# Fitting a minibinder to a Gottesmanbacteria peptidase A2 protein

The target is a peptidase A2 domain-containing protein from Candidatus Gottesmanbacteria, and the sequence here may be just one domain of it. The site spans several strands, their neighboring loops and a helix.

Target sequence: MYTFPYENKRIKEGVIPNPRISLKVHLQSGPVWIRFLVDSGADVTTLPFYPYAELVNFKKNPKEKITIGGIENKGVSGYPFSLNAELKGYKFSLRGYFINSLIEPLLGRLDIWKLFSLTFNNKKLRTEFTPIVG

Starting binder, 78 residues: FLLTPNGFAGRYKSSKEAIKAAKKILKDNGFELDPDKVDFEGKYFKTWVSKNKKGKIVKIFLLIPENEPPNLVIKLLQ

On the target, Y50, P51, Y52, E54 and L55 form a largely hydrophobic patch in and beside the helix. Its strands offer V32, W33 and a polar group made of E7, R20, S22 and R35, while Q28, S29 and G30 sit in a loop.

All structures and changes in binding described here are computed, and none is measured at the bench. Each design applies swaps chosen by a script to the incumbent, the best binder so far, and is compared with it.

## The helix patch and its surroundings

What does N6->Q + F61->G do to the starting binder?

Prediction: The pair is expected to hurt badly. Binder N6 originally touches target Q28 and shares a backbone hydrogen bond with S29, while binder F61, on strand 4, covers target P51, E54 and L55. Afterward, the model cannot place the binder reliably. Losing the ring is a plausible cause, though neither swap is tested alone.

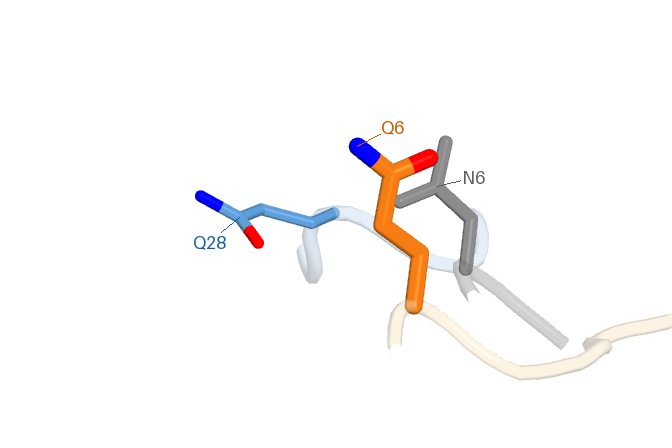
N6->Q beside target Q28, with the old side chain gray, the new one orange and the target's residues blue. Only one of the repeated predictions is pictured each time, with dashes for its possible hydrogen bonds; the discussion ignores those that don't recur across predictions.

How does F45->I + L77->V fare?

Prediction: Predicted affinity rises, and this design becomes the incumbent. On strand 3, binder F45 lies against target Y50 and P51, whereas isoleucine meets P51 and Y52. Binder D39 gains a hydrogen bond to target Y50, though backbone bonds to target S29 are lost. The branched side chain may fit the patch better, since binder position 77 only grazes target E54 either way.

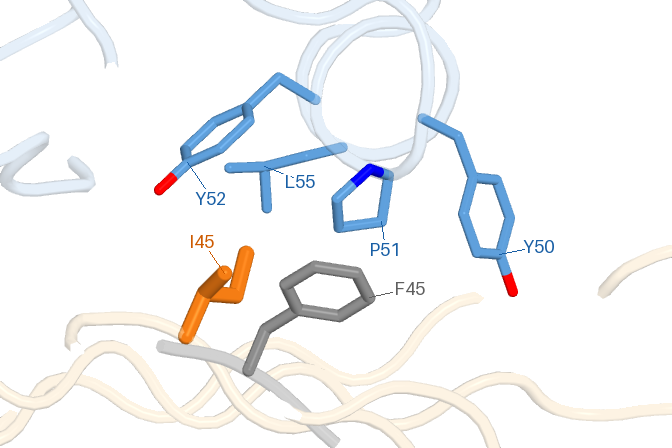
F45->I with target Y50, P51, Y52 and L55.

What about E66->K + K75->Q?

Prediction: Predicted affinity falls steeply. Binder E66 sits near the similarly charged target E7, so lysine looks attractive on paper. But binder K75, on strand 5, hydrogen-bonds to target N57 and the L55 backbone, which a shorter glutamine may not reach. No dependable pose emerges to show what happens.

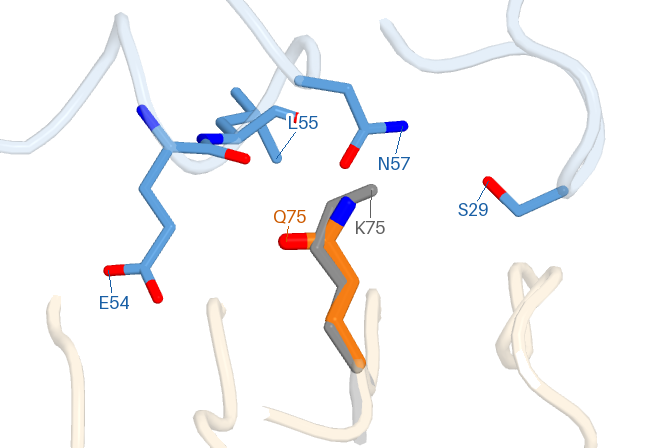
K75->Q, overlaid on the earlier pose, with target S29, E54, L55 and N57.

What follows from N71->I + K75->Y, both on strand 5?

Prediction: This design is far less likely to bind, by the model. Binder N71 rests on target V32 and W33 and hydrogen-bonds to the W33 backbone, a bond isoleucine's side chain cannot make. Tyrosine also removes the flexible amine of binder K75. Either loss could matter, and the new placement is too uncertain to read.

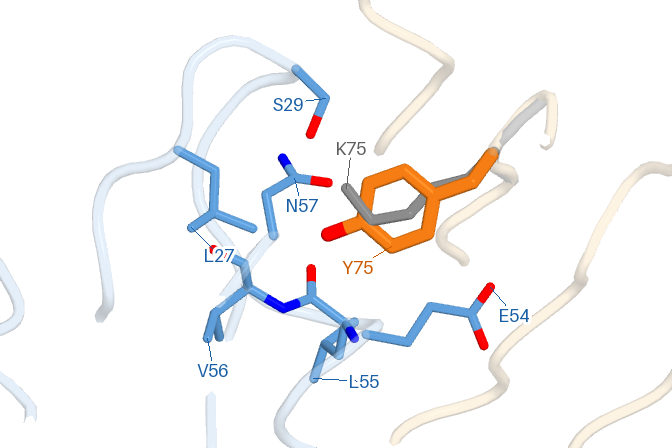
K75->Y, overlaid on the earlier pose, near target E54, L55 and N57.

Where does Y44->W + T47->V lead?

Prediction: Predicted affinity is lower. The binder's loop residue Y44 hydrogen-bonds to target E7 and R20. Tryptophan still leans on R20 and R35 but makes neither bond. Binder position 47 keeps its contact with target P51, so the missing tyrosine hydroxyl is the likelier explanation.

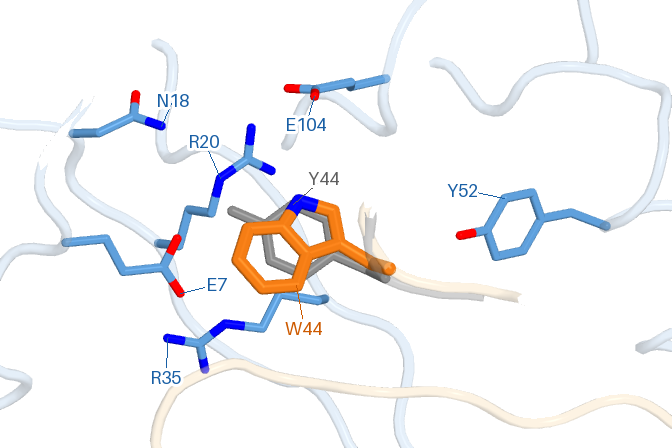
Y44->W among target residues including E7, R20 and R35.

How does the model judge F61->V + P65->D?

Prediction: The combination is predicted to be damaging. At binder position 61, valine keeps target L55 but loses E54. In the binder's loop, D65 trades proline's contact with target R35 for a salt bridge to R20. That new charge pair may not repay the reduced packing and the loss of proline's rigidity.

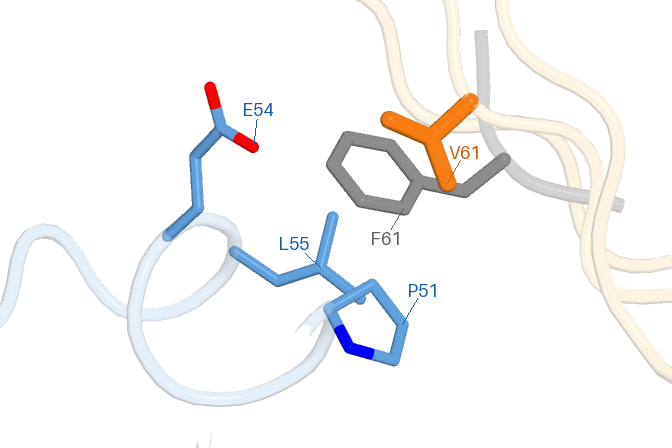
F61->V facing target P51, E54 and L55.

## The target's strands and the adjoining loop

What happens with F8->M + E68->M?

Prediction: These swaps are expected to hurt. The binder's loop residue E68 hydrogen-bonds to target S22 and forms a salt bridge with R35. Uncharged methionine gives up both and settles against target W33. Binder position 8 hardly reaches the target in either form, which points toward the lost acid.

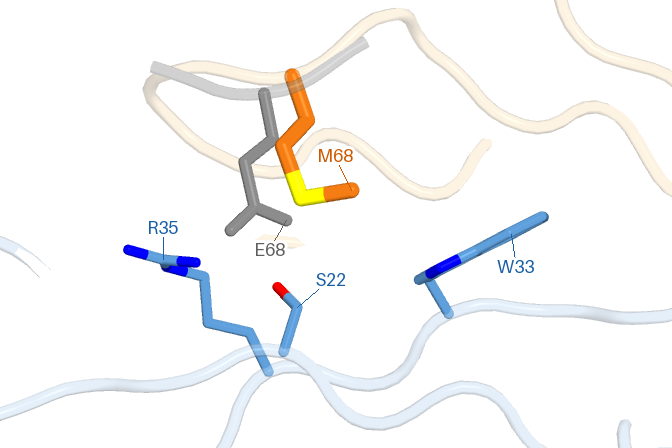
E68->M with target S22, W33 and R35.

What is the effect of N6->S + R11->K?

Prediction: Predicted affinity falls. Locally, little changes: binder position 6 still skims target S29, and lysine lies on target W33 as arginine does. Elsewhere, binder A9 leaves target G30, and binder E68 loses target S22 and R35, so the cost may be indirect.

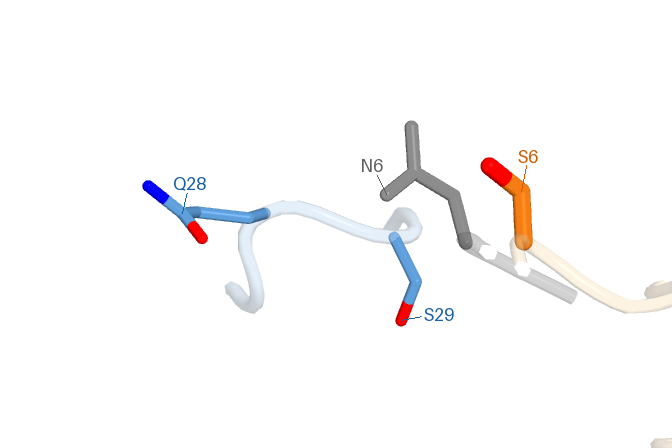
N6->S next to target Q28 and S29.

And A9->D + E66->D?

Prediction: The binder is less likely to bind, by the model. Its small A9, on strand 1, fits against target G30, whereas aspartate only brushes that loop, perhaps because a charged group suits the close approach poorly. Binder D66 stays beside target E7, and binder E68 again loses its polar partners.

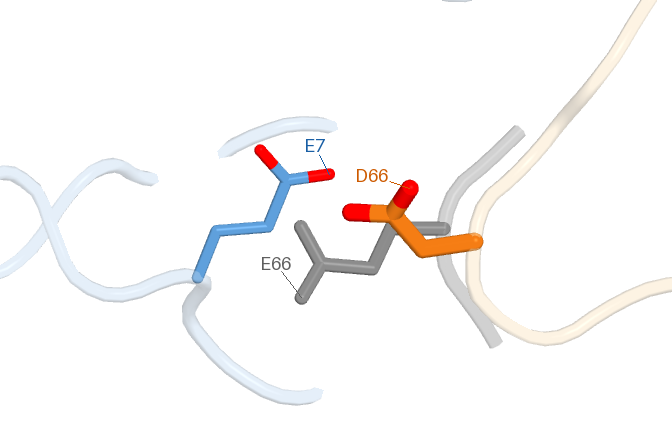
E66->D beside target E7.

What comes of E66->K + E68->Q, two swaps in one loop?

Prediction: Predicted affinity is much lower. Binder K66 touches target E7 without forming a salt bridge, and binder Q68 loses glutamate's bonds to target S22 and R35. Removing both acids probably leaves this loop poorly matched to the target's arginine.

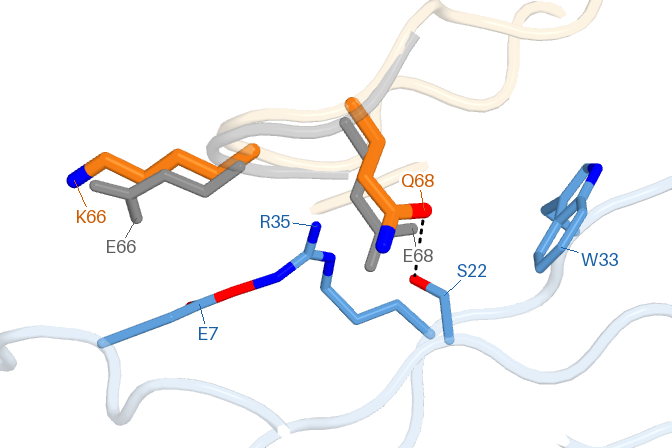
E66->K + E68->Q with target E7, S22, W33 and R35.

How does R11->F + I45->L compare with the incumbent?

Prediction: It is expected to hurt. Binder F11 keeps target W33 and adds K24 and P31, while binder L45 retains target P51 and Y52. However, binder T47 loses target P51, and binder E68 abandons target S22 and R35 for W33 and K88. The added hydrophobic contact seems not to offset these shifts.

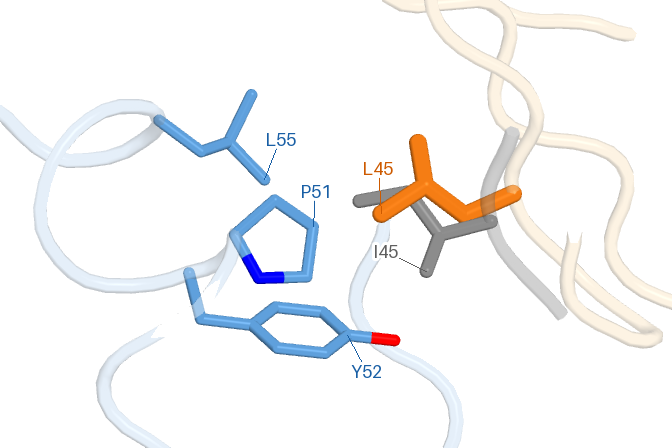
I45->L against target P51, Y52 and L55.

What does I64->N + N67->D bring?

Prediction: The pair is predicted to be advantageous, and both swaps enter the incumbent. Neither original loop residue has a lasting contact with the target, and binder N64 still has none. Binder D67, though close to the acidic target E7, forms a salt bridge with target R35, the most plausible source of the gain.

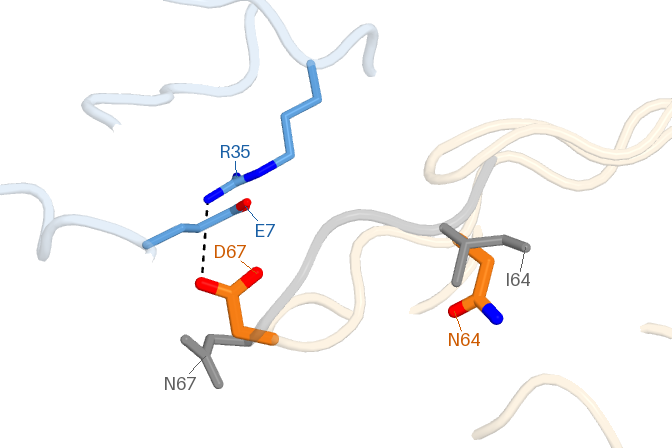
I64->N + N67->D with target E7 and R35.

## The hydrophobic center and its rim

What happens under F40->L + F61->K?

Prediction: Predicted affinity drops sharply. Binder F40, on strand 2, covers target Y50 and P51, and binder F61 covers target E54 and L55. With both rings gone, the model finds no convincing arrangement. Lysine could in principle pair with E54, but its charge may sit badly against L55.

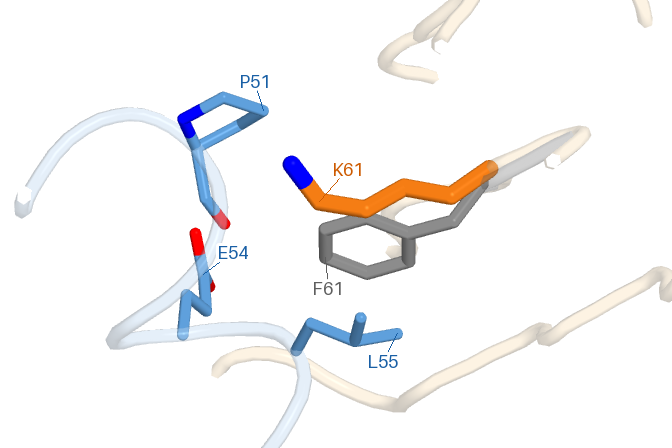
F61->K, overlaid on the earlier pose, with target P51, E54 and L55.

How about G7->L + L63->F?

Prediction: These swaps are predicted to be highly damaging. Binder L7 presses on target S29, which glycine only skims, and binder F63 meets the same target V32 and L55 as leucine. Binder N71 loses its bond to the target W33 backbone, suggesting that the extra bulk disturbs the fit.

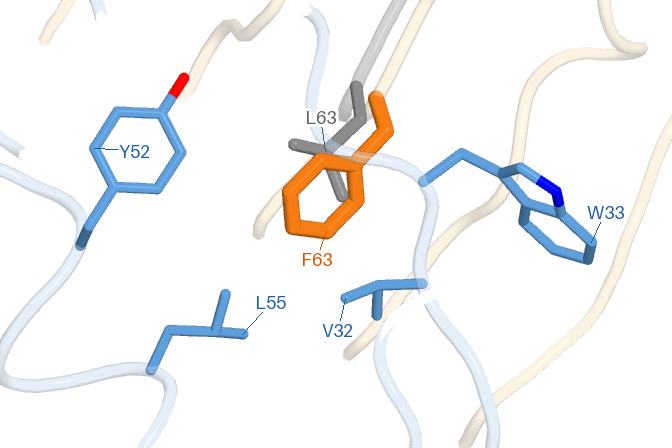
L63->F among target V32, W33, Y52 and L55.

What does the model make of I45->W + F61->H?

Prediction: Binding becomes far less likely, by the model, and no trustworthy pose remains. Tryptophan may crowd target P51 and Y52, where binder I45 fits, while histidine offers target L55 a smaller, more polar ring than binder F61. Their effects cannot be separated.

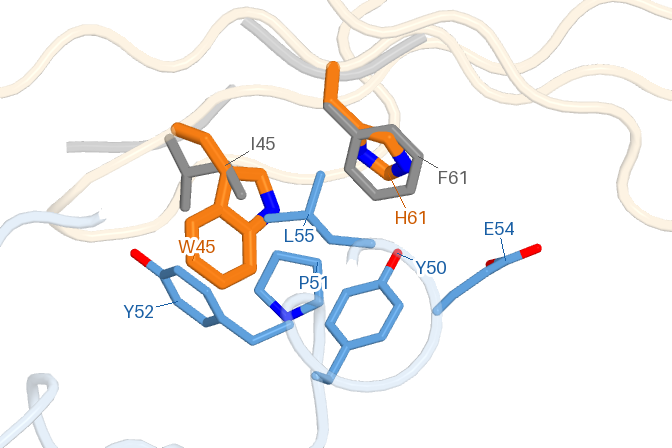
I45->W + F61->H, overlaid on the earlier pose, with target Y50, P51, Y52, E54 and L55.

Where does R11->K + N71->Q land?

Prediction: The pair is predicted to be tolerated, with about the same affinity, so the incumbent stays. Binder K11 loosens its contact with target W33. Binder Q71 keeps asparagine's contacts and adds a hydrogen bond to the target P31 backbone. Both swaps may be harmless, or a loss and a gain may cancel.

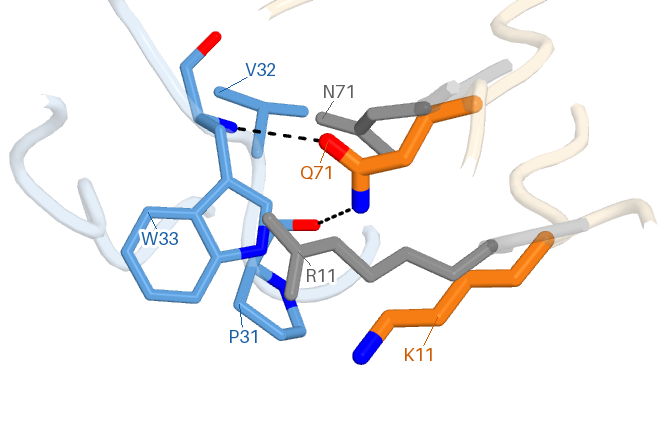
R11->K + N71->Q with target P31, V32 and W33.

What results from N6->K + F8->Q?

Prediction: Predicted affinity is higher, making this the incumbent. Binder K6 keeps the contact with target Q28 and adds a backbone-mediated hydrogen bond with target N57, although binder K75 lets go of target L55. Binder position 8 still only grazes target S29, so the new link to N57 may explain the gain.

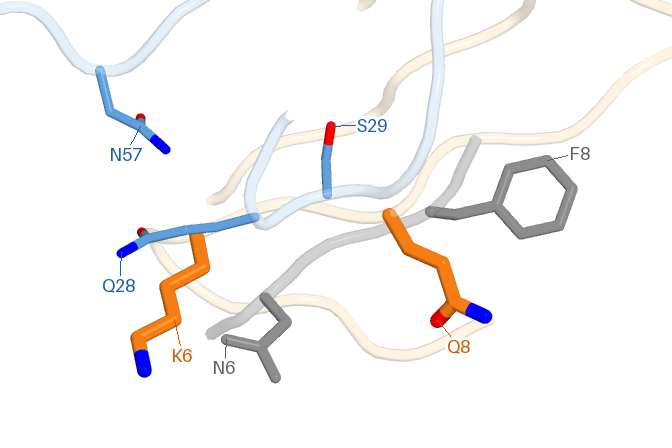
N6->K + F8->Q near target Q28, S29 and N57.

How does F61->W + E66->N turn out?

Prediction: Predicted affinity is essentially unchanged, and the swaps are not kept. Binder W61 preserves the packing against target E54 and L55 and hydrogen-bonds to the P51 backbone. Binder N66 removes a negative charge near target E7. These contacts look favorable and do not explain the flat result.

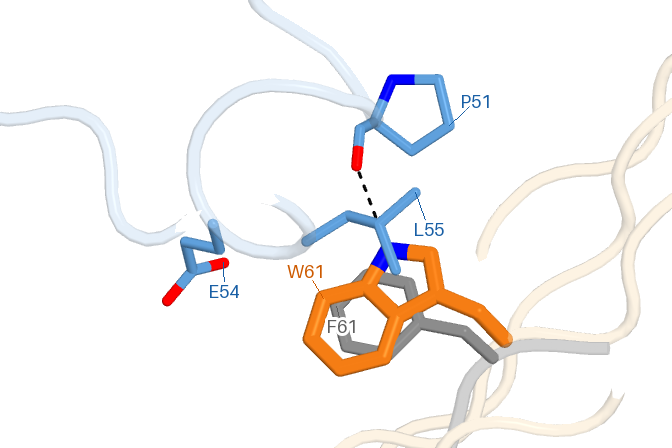
F61->W facing target P51, E54 and L55.

## What this target wants from a binder

The best design overall carries N6->K + F8->Q + F45->I + I64->N + N67->D + L77->V. Its modelled interface is confident, and its predicted affinity is far higher than the starting binder's.

Final sequence: FLLTPKGQAGRYKSSKEAIKAAKKILKDNGFELDPDKVDFEGKYIKTWVSKNKKGKIVKIFLLNPEDEPPNLVIKLVQ

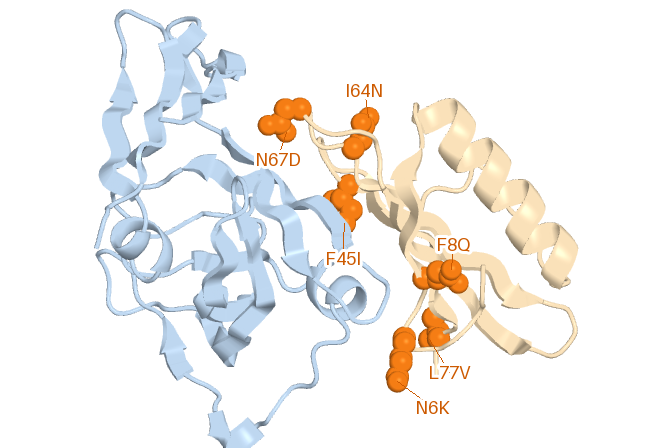
The final complex, with the target pale blue, the binder pale orange and side chains that differ from the start as orange spheres.

The predictions favor a closely fitted hydrophobic center, with binder F40, I45, F61, L63 and V73 covering target Y50, P51, Y52, L55 and V32. Binder position 61 appears to need a large aromatic, either phenylalanine or tryptophan, and isoleucine fares best of the residues tried at 45.

Around that center, they favor an acid in the binder's loop that reaches target S22 and R35. Binder E68 fills that role at first, and D67 holds it in the final design. They also favor binder Y44 bonding to target E7 and R20, an amide at binder position 71 for the target W33 backbone, and binder lysines at 6 and 75 near target N57.

Because every swap comes paired with another, these assignments are inferences. With that caution, the predictions argue against small or polar residues at binder position 61, tryptophan at 45, added bulk at 7 and 63 together, an acid at 9, and leaving target R35 without an acidic partner.